# A minibinder against a nucleoside 2-deoxyribosyltransferase

A proline lies in a loop among isoleucine, leucine and valine side chains, offering a flat, nonpolar ring to any partner that approaches. It marks the site studied here on a nucleoside 2-deoxyribosyltransferase from Pseudomonadota. All structures and outcomes below are computed, and none has been checked by experiment.

The target sequence: MYTLIKPDDSLASRMPTPRVYLGGQSRGRDWRIDFFQRFARMDITFINPRREPFVDPEMEPLAHAKQVEWERKALDVADIGVFWLGEGLSNQAARVEIGYMIGAQKPVLLGAQPGFMGVEHLVGFSGLVVAPTLDGLMNRFASVVSGLQSS

The starting minibinder, 67 residues long: MKVEVKIEKEEKEGWPNFGKIMRSFKGWVLDSAKIKRNKKKGTLTMTLFFSKEDATEEEAEELVKKQ

The binder's first helix lays Phe18 against that proline, target Pro107, with Trp15 and Met22 covering nearby hydrophobic surface. Its second strand runs beside a target helix, where the backbone of Ala33 hydrogen-bonds to target Ser143. Throughout, residues belong to the binder unless assigned to the target. Each variant is made from, and compared with, the best design so far, called the incumbent.

## 1. p.Asn17Tyr and p.Phe18Met

This pair is predicted to impair binding. In the starting helix, Asn17 hydrogen-bonds to the backbone of target Gln105, while Phe18 rests on target Ile80, Pro107, Leu109 and Val144. The variant cannot be placed with confidence. Flexible methionine may cover the patch less well than a ring, but tyrosine also replaces a bonding amide, so the cause is unresolved.

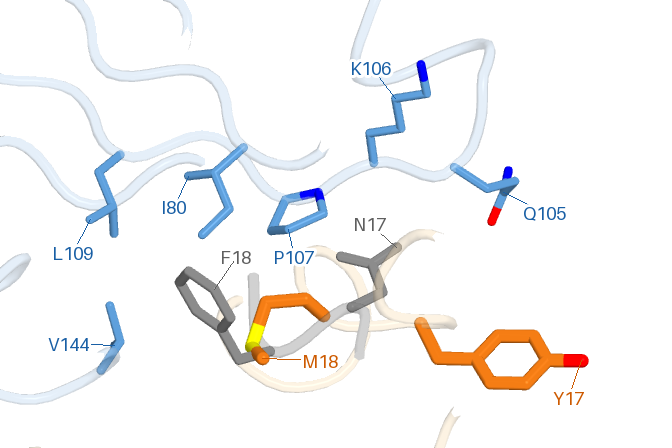
p.Phe18Met and p.Asn17Tyr, with old side chains gray, new ones orange, and target residues including Ile80, Gln105 and Pro107 blue. Each close-up shows one of several predicted models, with close polar atoms joined by dashes; the description keeps to bonds found in a majority of the models.

## 2. p.Glu11Arg and p.Met46Lys

With these mutations the modelled interaction gets weaker. Helical Glu11 hydrogen-bonds to target Thr17, and Met46, in the third strand, touches target Val144. No reliable pose emerges once both become cationic. Either the charge reversal or a charge beside a nonpolar valine could be responsible.

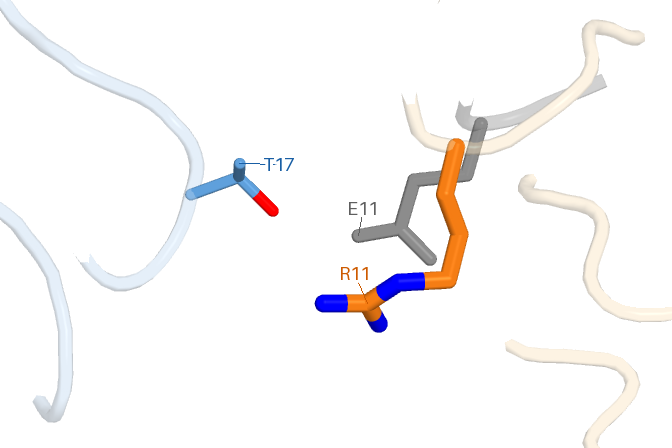
p.Glu11Arg beside target Thr17.

## 3. p.Met22Leu and p.Arg23Gln

This variant outperforms the starting design in silico and becomes the incumbent. In the helix, Met22 lies on target Leu109, whereas Leu22 meets target Pro107 and Leu128. Arg23 bonds to the backbone of target Ser126 and leans on target Gly127 and Leu128; the shorter, neutral Gln23 instead rests against target Ile102 and hydrogen-bonds to its backbone.

The whole binder shifts. Lys20 reaches target Gln105, and target Gly127 gains packing from Lys26 and a main-chain hydrogen bond with Gly27. Glu11 loses its bond to target Thr17, Arg37 its bond to that residue's backbone, and Trp15 its contact with target Ile80. The benefit may come from this reseating and cannot be assigned to either mutation alone.

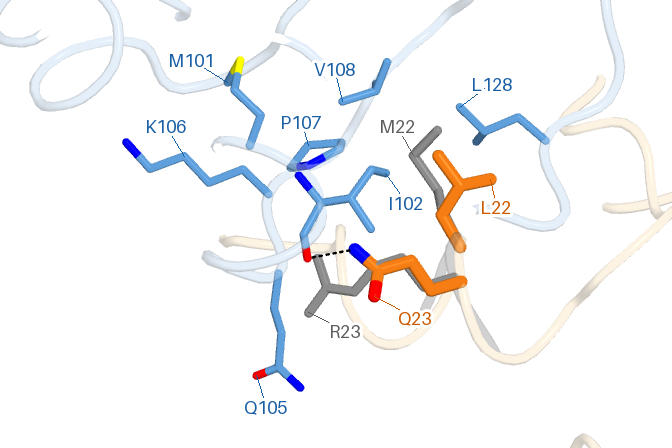
p.Arg23Gln and p.Met22Leu with target Ile102, Pro107 and Leu128.

## 4. p.Gly19Asn

The mutation is predicted to be severely damaging. Gly19 sits where the helix skims target Gln105, Lys106 and Pro107, and the asparagine variant has no dependable pose. The lack of a side chain probably allows the helix to approach this loop closely.

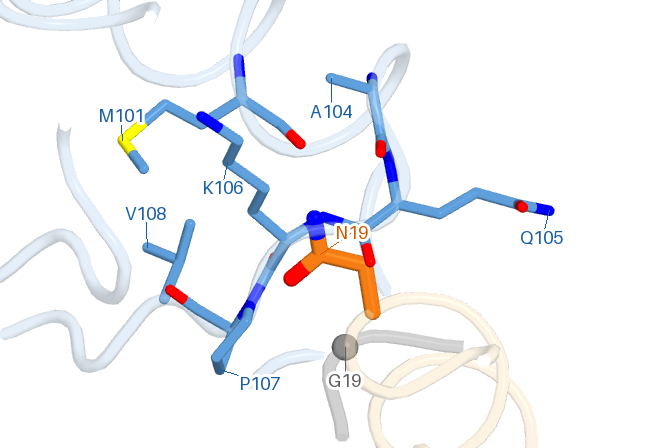
p.Gly19Asn facing target Gln105, Lys106 and Pro107.

## 5. p.Gln23Lys and p.Lys26Pro

The modelled interface deteriorates sharply with this pair. Lysine replaces the amide that bonds to the backbone of target Ile102, and proline replaces the loop side chain lying on target Gly127. The resulting placement is uncertain, and the two effects cannot be separated.

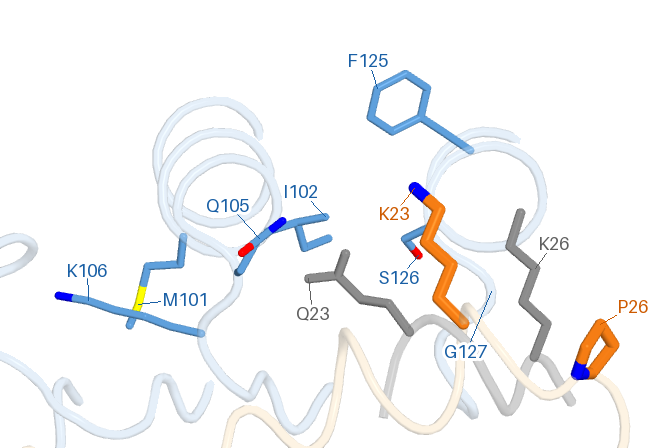
p.Gln23Lys and p.Lys26Pro near target Ile102, Ser126 and Gly127.

## 6. p.Leu30Ile and p.Asp31Glu

These second-strand mutations are predicted to impair binding greatly. Leu30 contacts target Val144, and the Asp31 backbone bonds to target Ser143. Both replacements preserve chemical class, yet no convincing complex results. Shape may matter here, since isoleucine branches nearer the backbone and glutamate is one carbon longer.

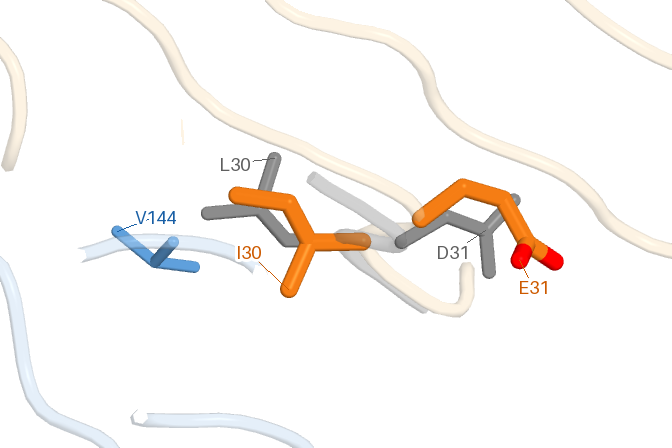
p.Leu30Ile and p.Asp31Glu with target Val144.

## 7. p.Asn17Phe and p.Leu22Asp

This combination underperforms badly in silico. Phenylalanine cannot reproduce the side-chain hydrogen bond from Asn17 to target Gln105, and aspartate brings a charge where Leu22 meets target Pro107 and Leu128. Burying a carboxylate is usually costly, though either change could explain why the binder finds no clear position.

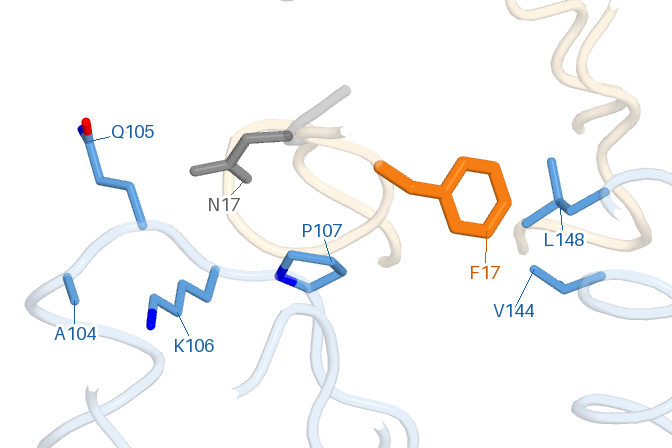
p.Asn17Phe near target Gln105, Lys106 and Pro107.

## 8. p.Ser32Gln

The mutation is predicted to be tolerated, with essentially no change, and is not carried forward. Ser32, in the second strand, sits against target Ser143, which glutamine only grazes. That side-chain contact seems to contribute little.

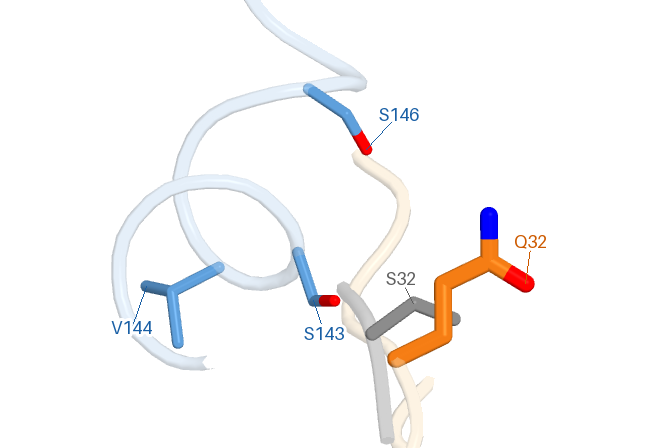
p.Ser32Gln beside target Ser143, Val144 and Ser146.

## 9. p.Gln23Leu and p.Met46Asn

With this pair the modelled interaction gets much weaker. Leucine lacks the amide with which Gln23 bonds to target Ile102, while asparagine puts a short polar group where Met46 now touches target Leu148. Either mismatch is a plausible cause, and there is no trustworthy pose to distinguish them.

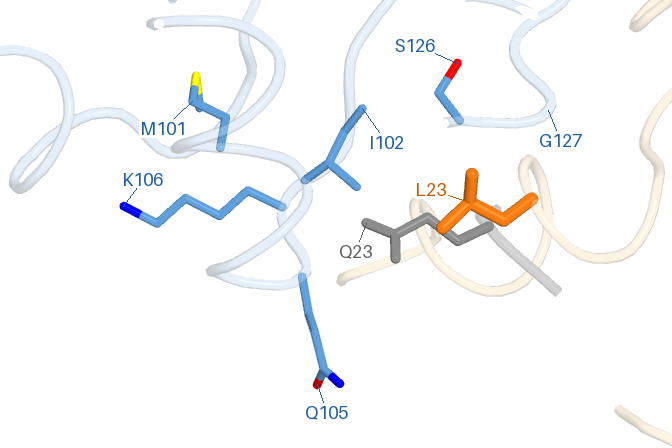
p.Gln23Leu with target Met101, Ile102 and Gln105.

## 10. p.Leu30Phe

The mutation is predicted to be highly advantageous, and the variant becomes the incumbent. Where Leu30 touches target Val144, Phe30 reaches target Leu109 and Arg140. The larger, flat side chain probably bridges the target's strand and helix better, as aromatic rings pack well against both leucine and arginine.

Elsewhere, Lys26 bonds to the backbone of target Gly124, the Ala33 backbone bonds to target Ser143, and Ile35 meets target Val145. In exchange, Leu22 leaves target Leu128, Val29 eases off target Val129, and Gly27 loses its bond with target Gly127.

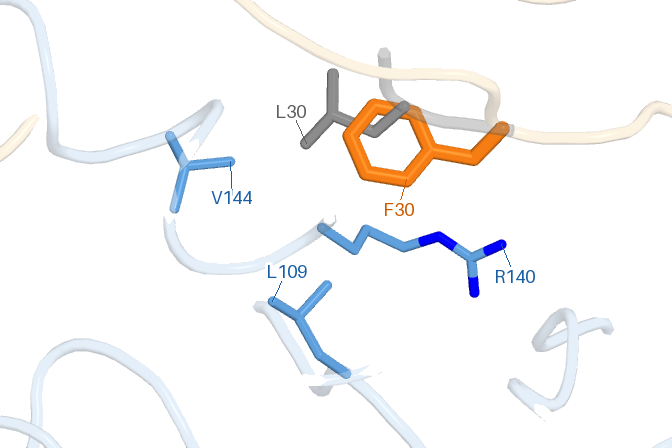
p.Leu30Phe among target Leu109, Arg140 and Val144.

## 11. p.Pro16Thr

This single change is predicted to impair binding severely. Pro16, in the first helix, has no persistent contact with the target, yet the threonine variant cannot be positioned reliably. The contacts do not explain the result.

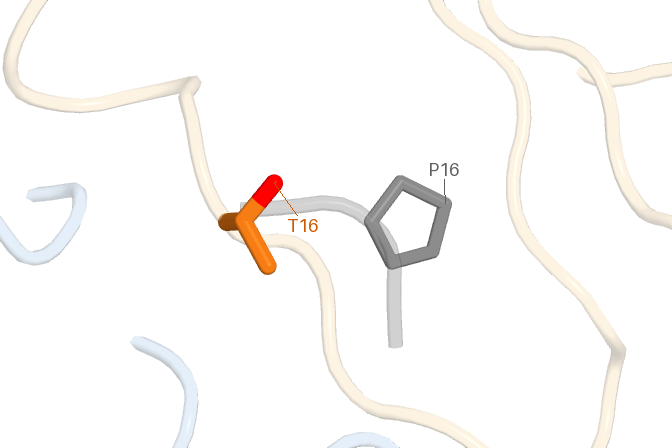
p.Pro16Thr, with no target residue near enough to be drawn.

## 12. p.Val29Ala and p.Ser32Gln

The modelled interface deteriorates greatly with these strand mutations. Alanine gives up the light touch of Val29 on target Val129, while residue 32 brushes target Ser143 as before. Trp15 regains target Ile80, but Phe30 leaves target Leu109 and Arg37 loses a bond to the backbone of target Leu148. Because p.Ser32Gln is tolerated in an earlier background, suspicion falls on removing the valine, which may help position the neighbouring ring.

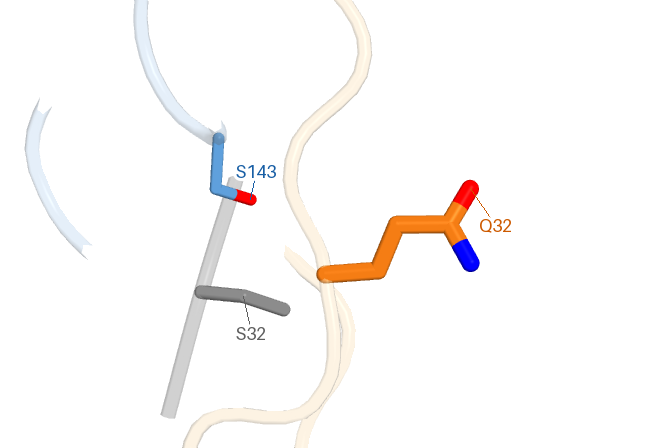
p.Ser32Gln next to target Ser143.

## 13. p.Lys26Pro and p.Phe30Leu

This variant underperforms by a wide margin in silico. Proline forfeits the contacts of Lys26 with target Gly124 and Gly127. Leu30 only skims target Arg140 and Val144, no longer reaching target Leu109. Although Trp15 picks up target Ile80, Ala33 loses its bond to target Ser143 and Ile35 leaves target Val145 and Gly147, suggesting that the second strand loosens.

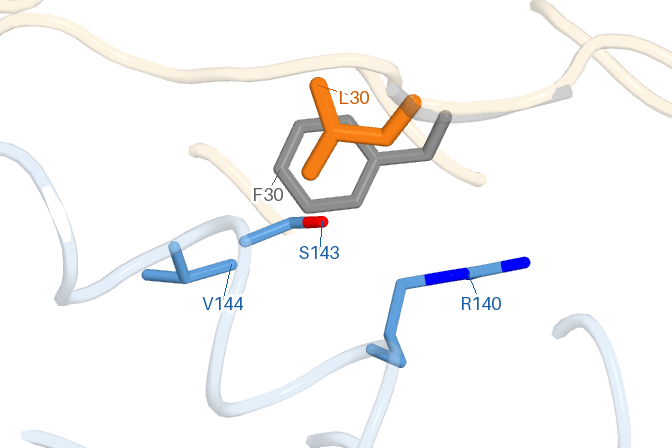
p.Phe30Leu with target Arg140, Ser143 and Val144.

## 14. p.Lys26Pro

The mutation is predicted to be very damaging, and the binding mode becomes uncertain. Lys26 hydrogen-bonds to the backbone of target Gly124 and lies across target Gly127. Proline cannot donate a hydrogen bond and restricts the loop's backbone, either of which may matter in this incumbent.

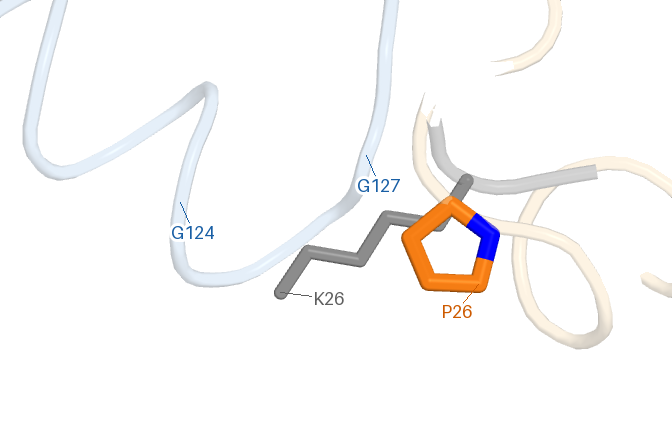
p.Lys26Pro beside target Gly124 and Gly127.

## 15. p.Phe18Tyr and p.Arg37Met

Together these make the modelled interaction far weaker. Tyrosine adds a hydroxyl to the ring lying among target Ile80, Pro107 and Val144, and methionine removes the second-strand side chain that bonds to the backbone of target Leu148. An unsatisfied hydroxyl or the missing bond could account for the lack of a credible pose.

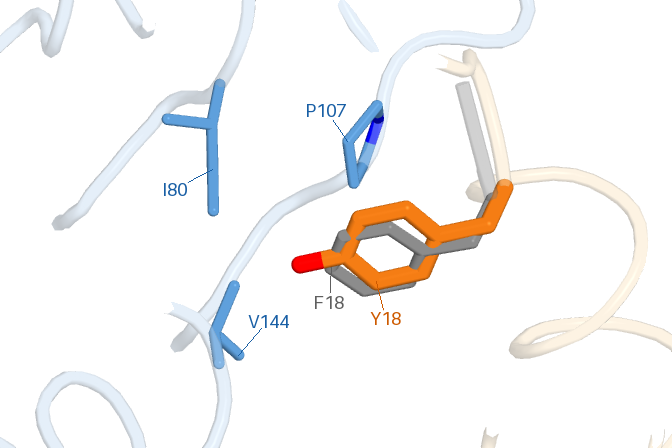
p.Phe18Tyr among target Ile80, Pro107 and Val144.

## 16. p.Phe30Leu and p.Ser32Asp

This pair is predicted to impair binding heavily. The ring on target Leu109 and Arg140 disappears, a carboxylate arrives near target Ser143, and no well-defined complex remains. Undoing the gain of variant 10 is probably costly, while the aspartate's share is unknown.

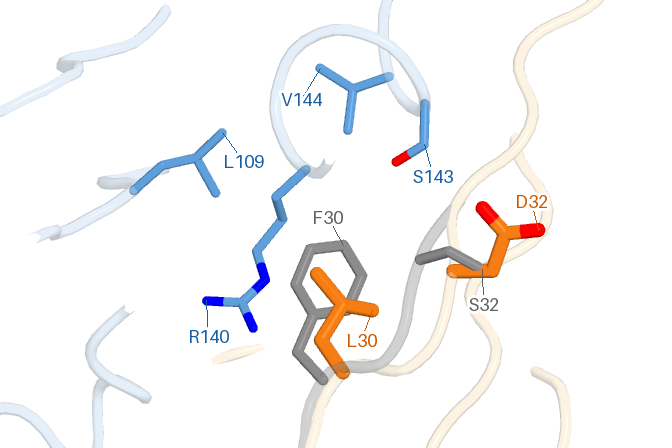
p.Phe30Leu and p.Ser32Asp with target Leu109, Arg140, Ser143 and Val144.

## 17. p.Phe18Met and p.Leu44Phe

The variant strongly underperforms in silico. Methionine replaces the ring on target Ile80, Pro107 and Val144, while phenylalanine adds bulk where third-strand Leu44 just reaches target Leu148. As in variant 1, Met18 accompanies an unreliable pose, but again a second mutation clouds the inference.

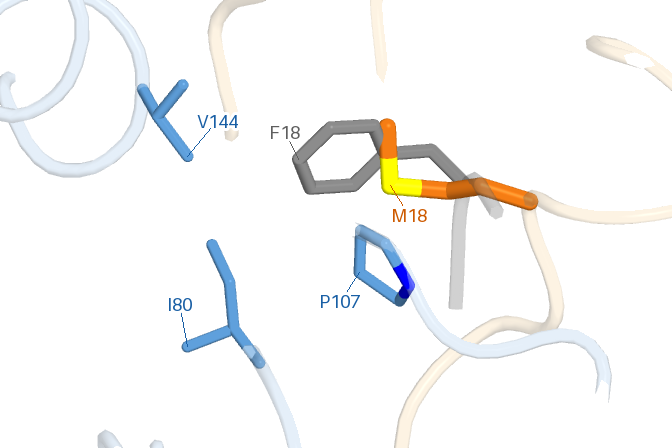
p.Phe18Met facing target Ile80, Pro107 and Val144.

## 18. p.Pro16Thr and p.Lys26Pro

The modelled interface improves with this pair, and both mutations enter the incumbent. Thr16 lightly touches target Gln105, while Pro26 gives up the bond to target Gly124 and only brushes target Gly127. Elsewhere, Glu11 recovers its bond to target Thr17, and Trp15 settles on target Ile80 and Val144. Ile35 leaves target Val145 and Gly147, and Arg37 loses its bond to target Leu148.

Each mutation alone is predicted to be very damaging in the same background, and their own slight contacts do not explain the reversal. With one proline removed from the helix and another placed in the loop after it, the helix may sit differently on the target.

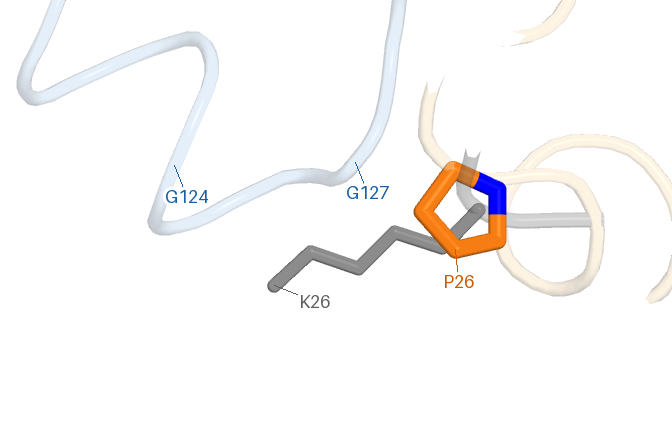
p.Lys26Pro near target Gly124 and Gly127.

## 19. p.Phe18Leu

The mutation is predicted to be damaging, so the incumbent stays. Phe18 spans target Pro107 and Val144, whereas leucine reaches only the proline. Gln23 also loses its bond to the backbone of target Ile102. Hydrophobicity alone appears insufficient without the ring's reach.

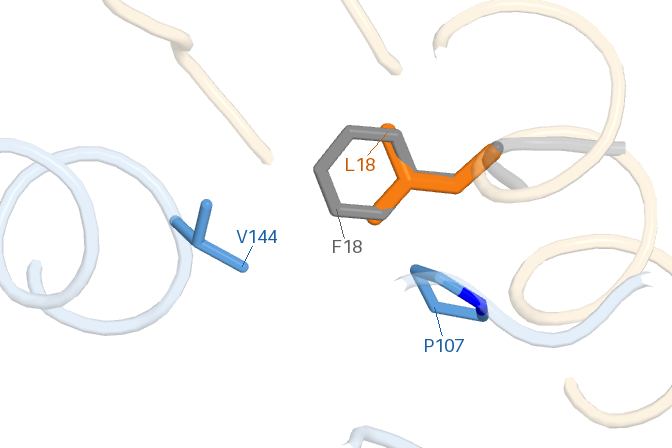
p.Phe18Leu with target Pro107 and Val144.

## What the target asks of a binder

The best design overall is variant 18, which carries p.Pro16Thr, p.Met22Leu, p.Arg23Gln, p.Lys26Pro and p.Leu30Phe. It far outperforms the start in silico, and its interface is predicted with confidence.

Its sequence: MKVEVKIEKEEKEGWTNFGKILQSFPGWVFDSAKIKRNKKKGTLTMTLFFSKEDATEEEAEELVKKQ

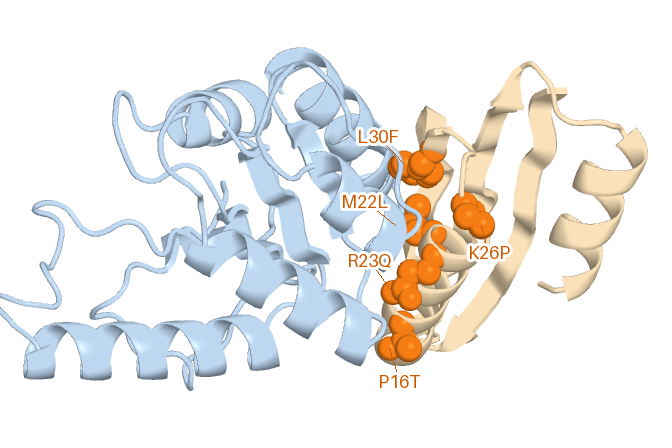
The whole final complex, with the target pale blue, the binder pale orange, and side chains that differ from the start as orange spheres.

The predictions favor aromatic cover of the target's hydrophobic surface. Phe30, on target Leu109, Arg140 and Val144, and Phe18, on target Pro107 and Val144, each outperform leucine in a direct computed comparison. Trp15 covers target Pro18, Asp79, Ile80, Val144 and Leu148, although no variant tests it. Aliphatic side chains fill out the patch: Leu22 on target Pro107, Val29 on target Val129, and Ile35 on target Val144.

Around this core, the models favor hydrogen-bonding side chains, with Gln23 reaching the backbone of target Ile102, and Glu11 and Arg37 engaging target Thr17. The second strand adds main-chain bonds from Phe30 to target Arg140 and from Ala33 to target Ser143. Glycine appears to suit position 19, where the helix passes close to the target.

The predictions argue against shrinking either phenylalanine, crowding position 19, or introducing Thr16 or Pro26 without the other. More tentatively, since the evidence comes from paired mutations, they disfavor trimming Val29 and placing charged or polar side chains at positions 22 and 46.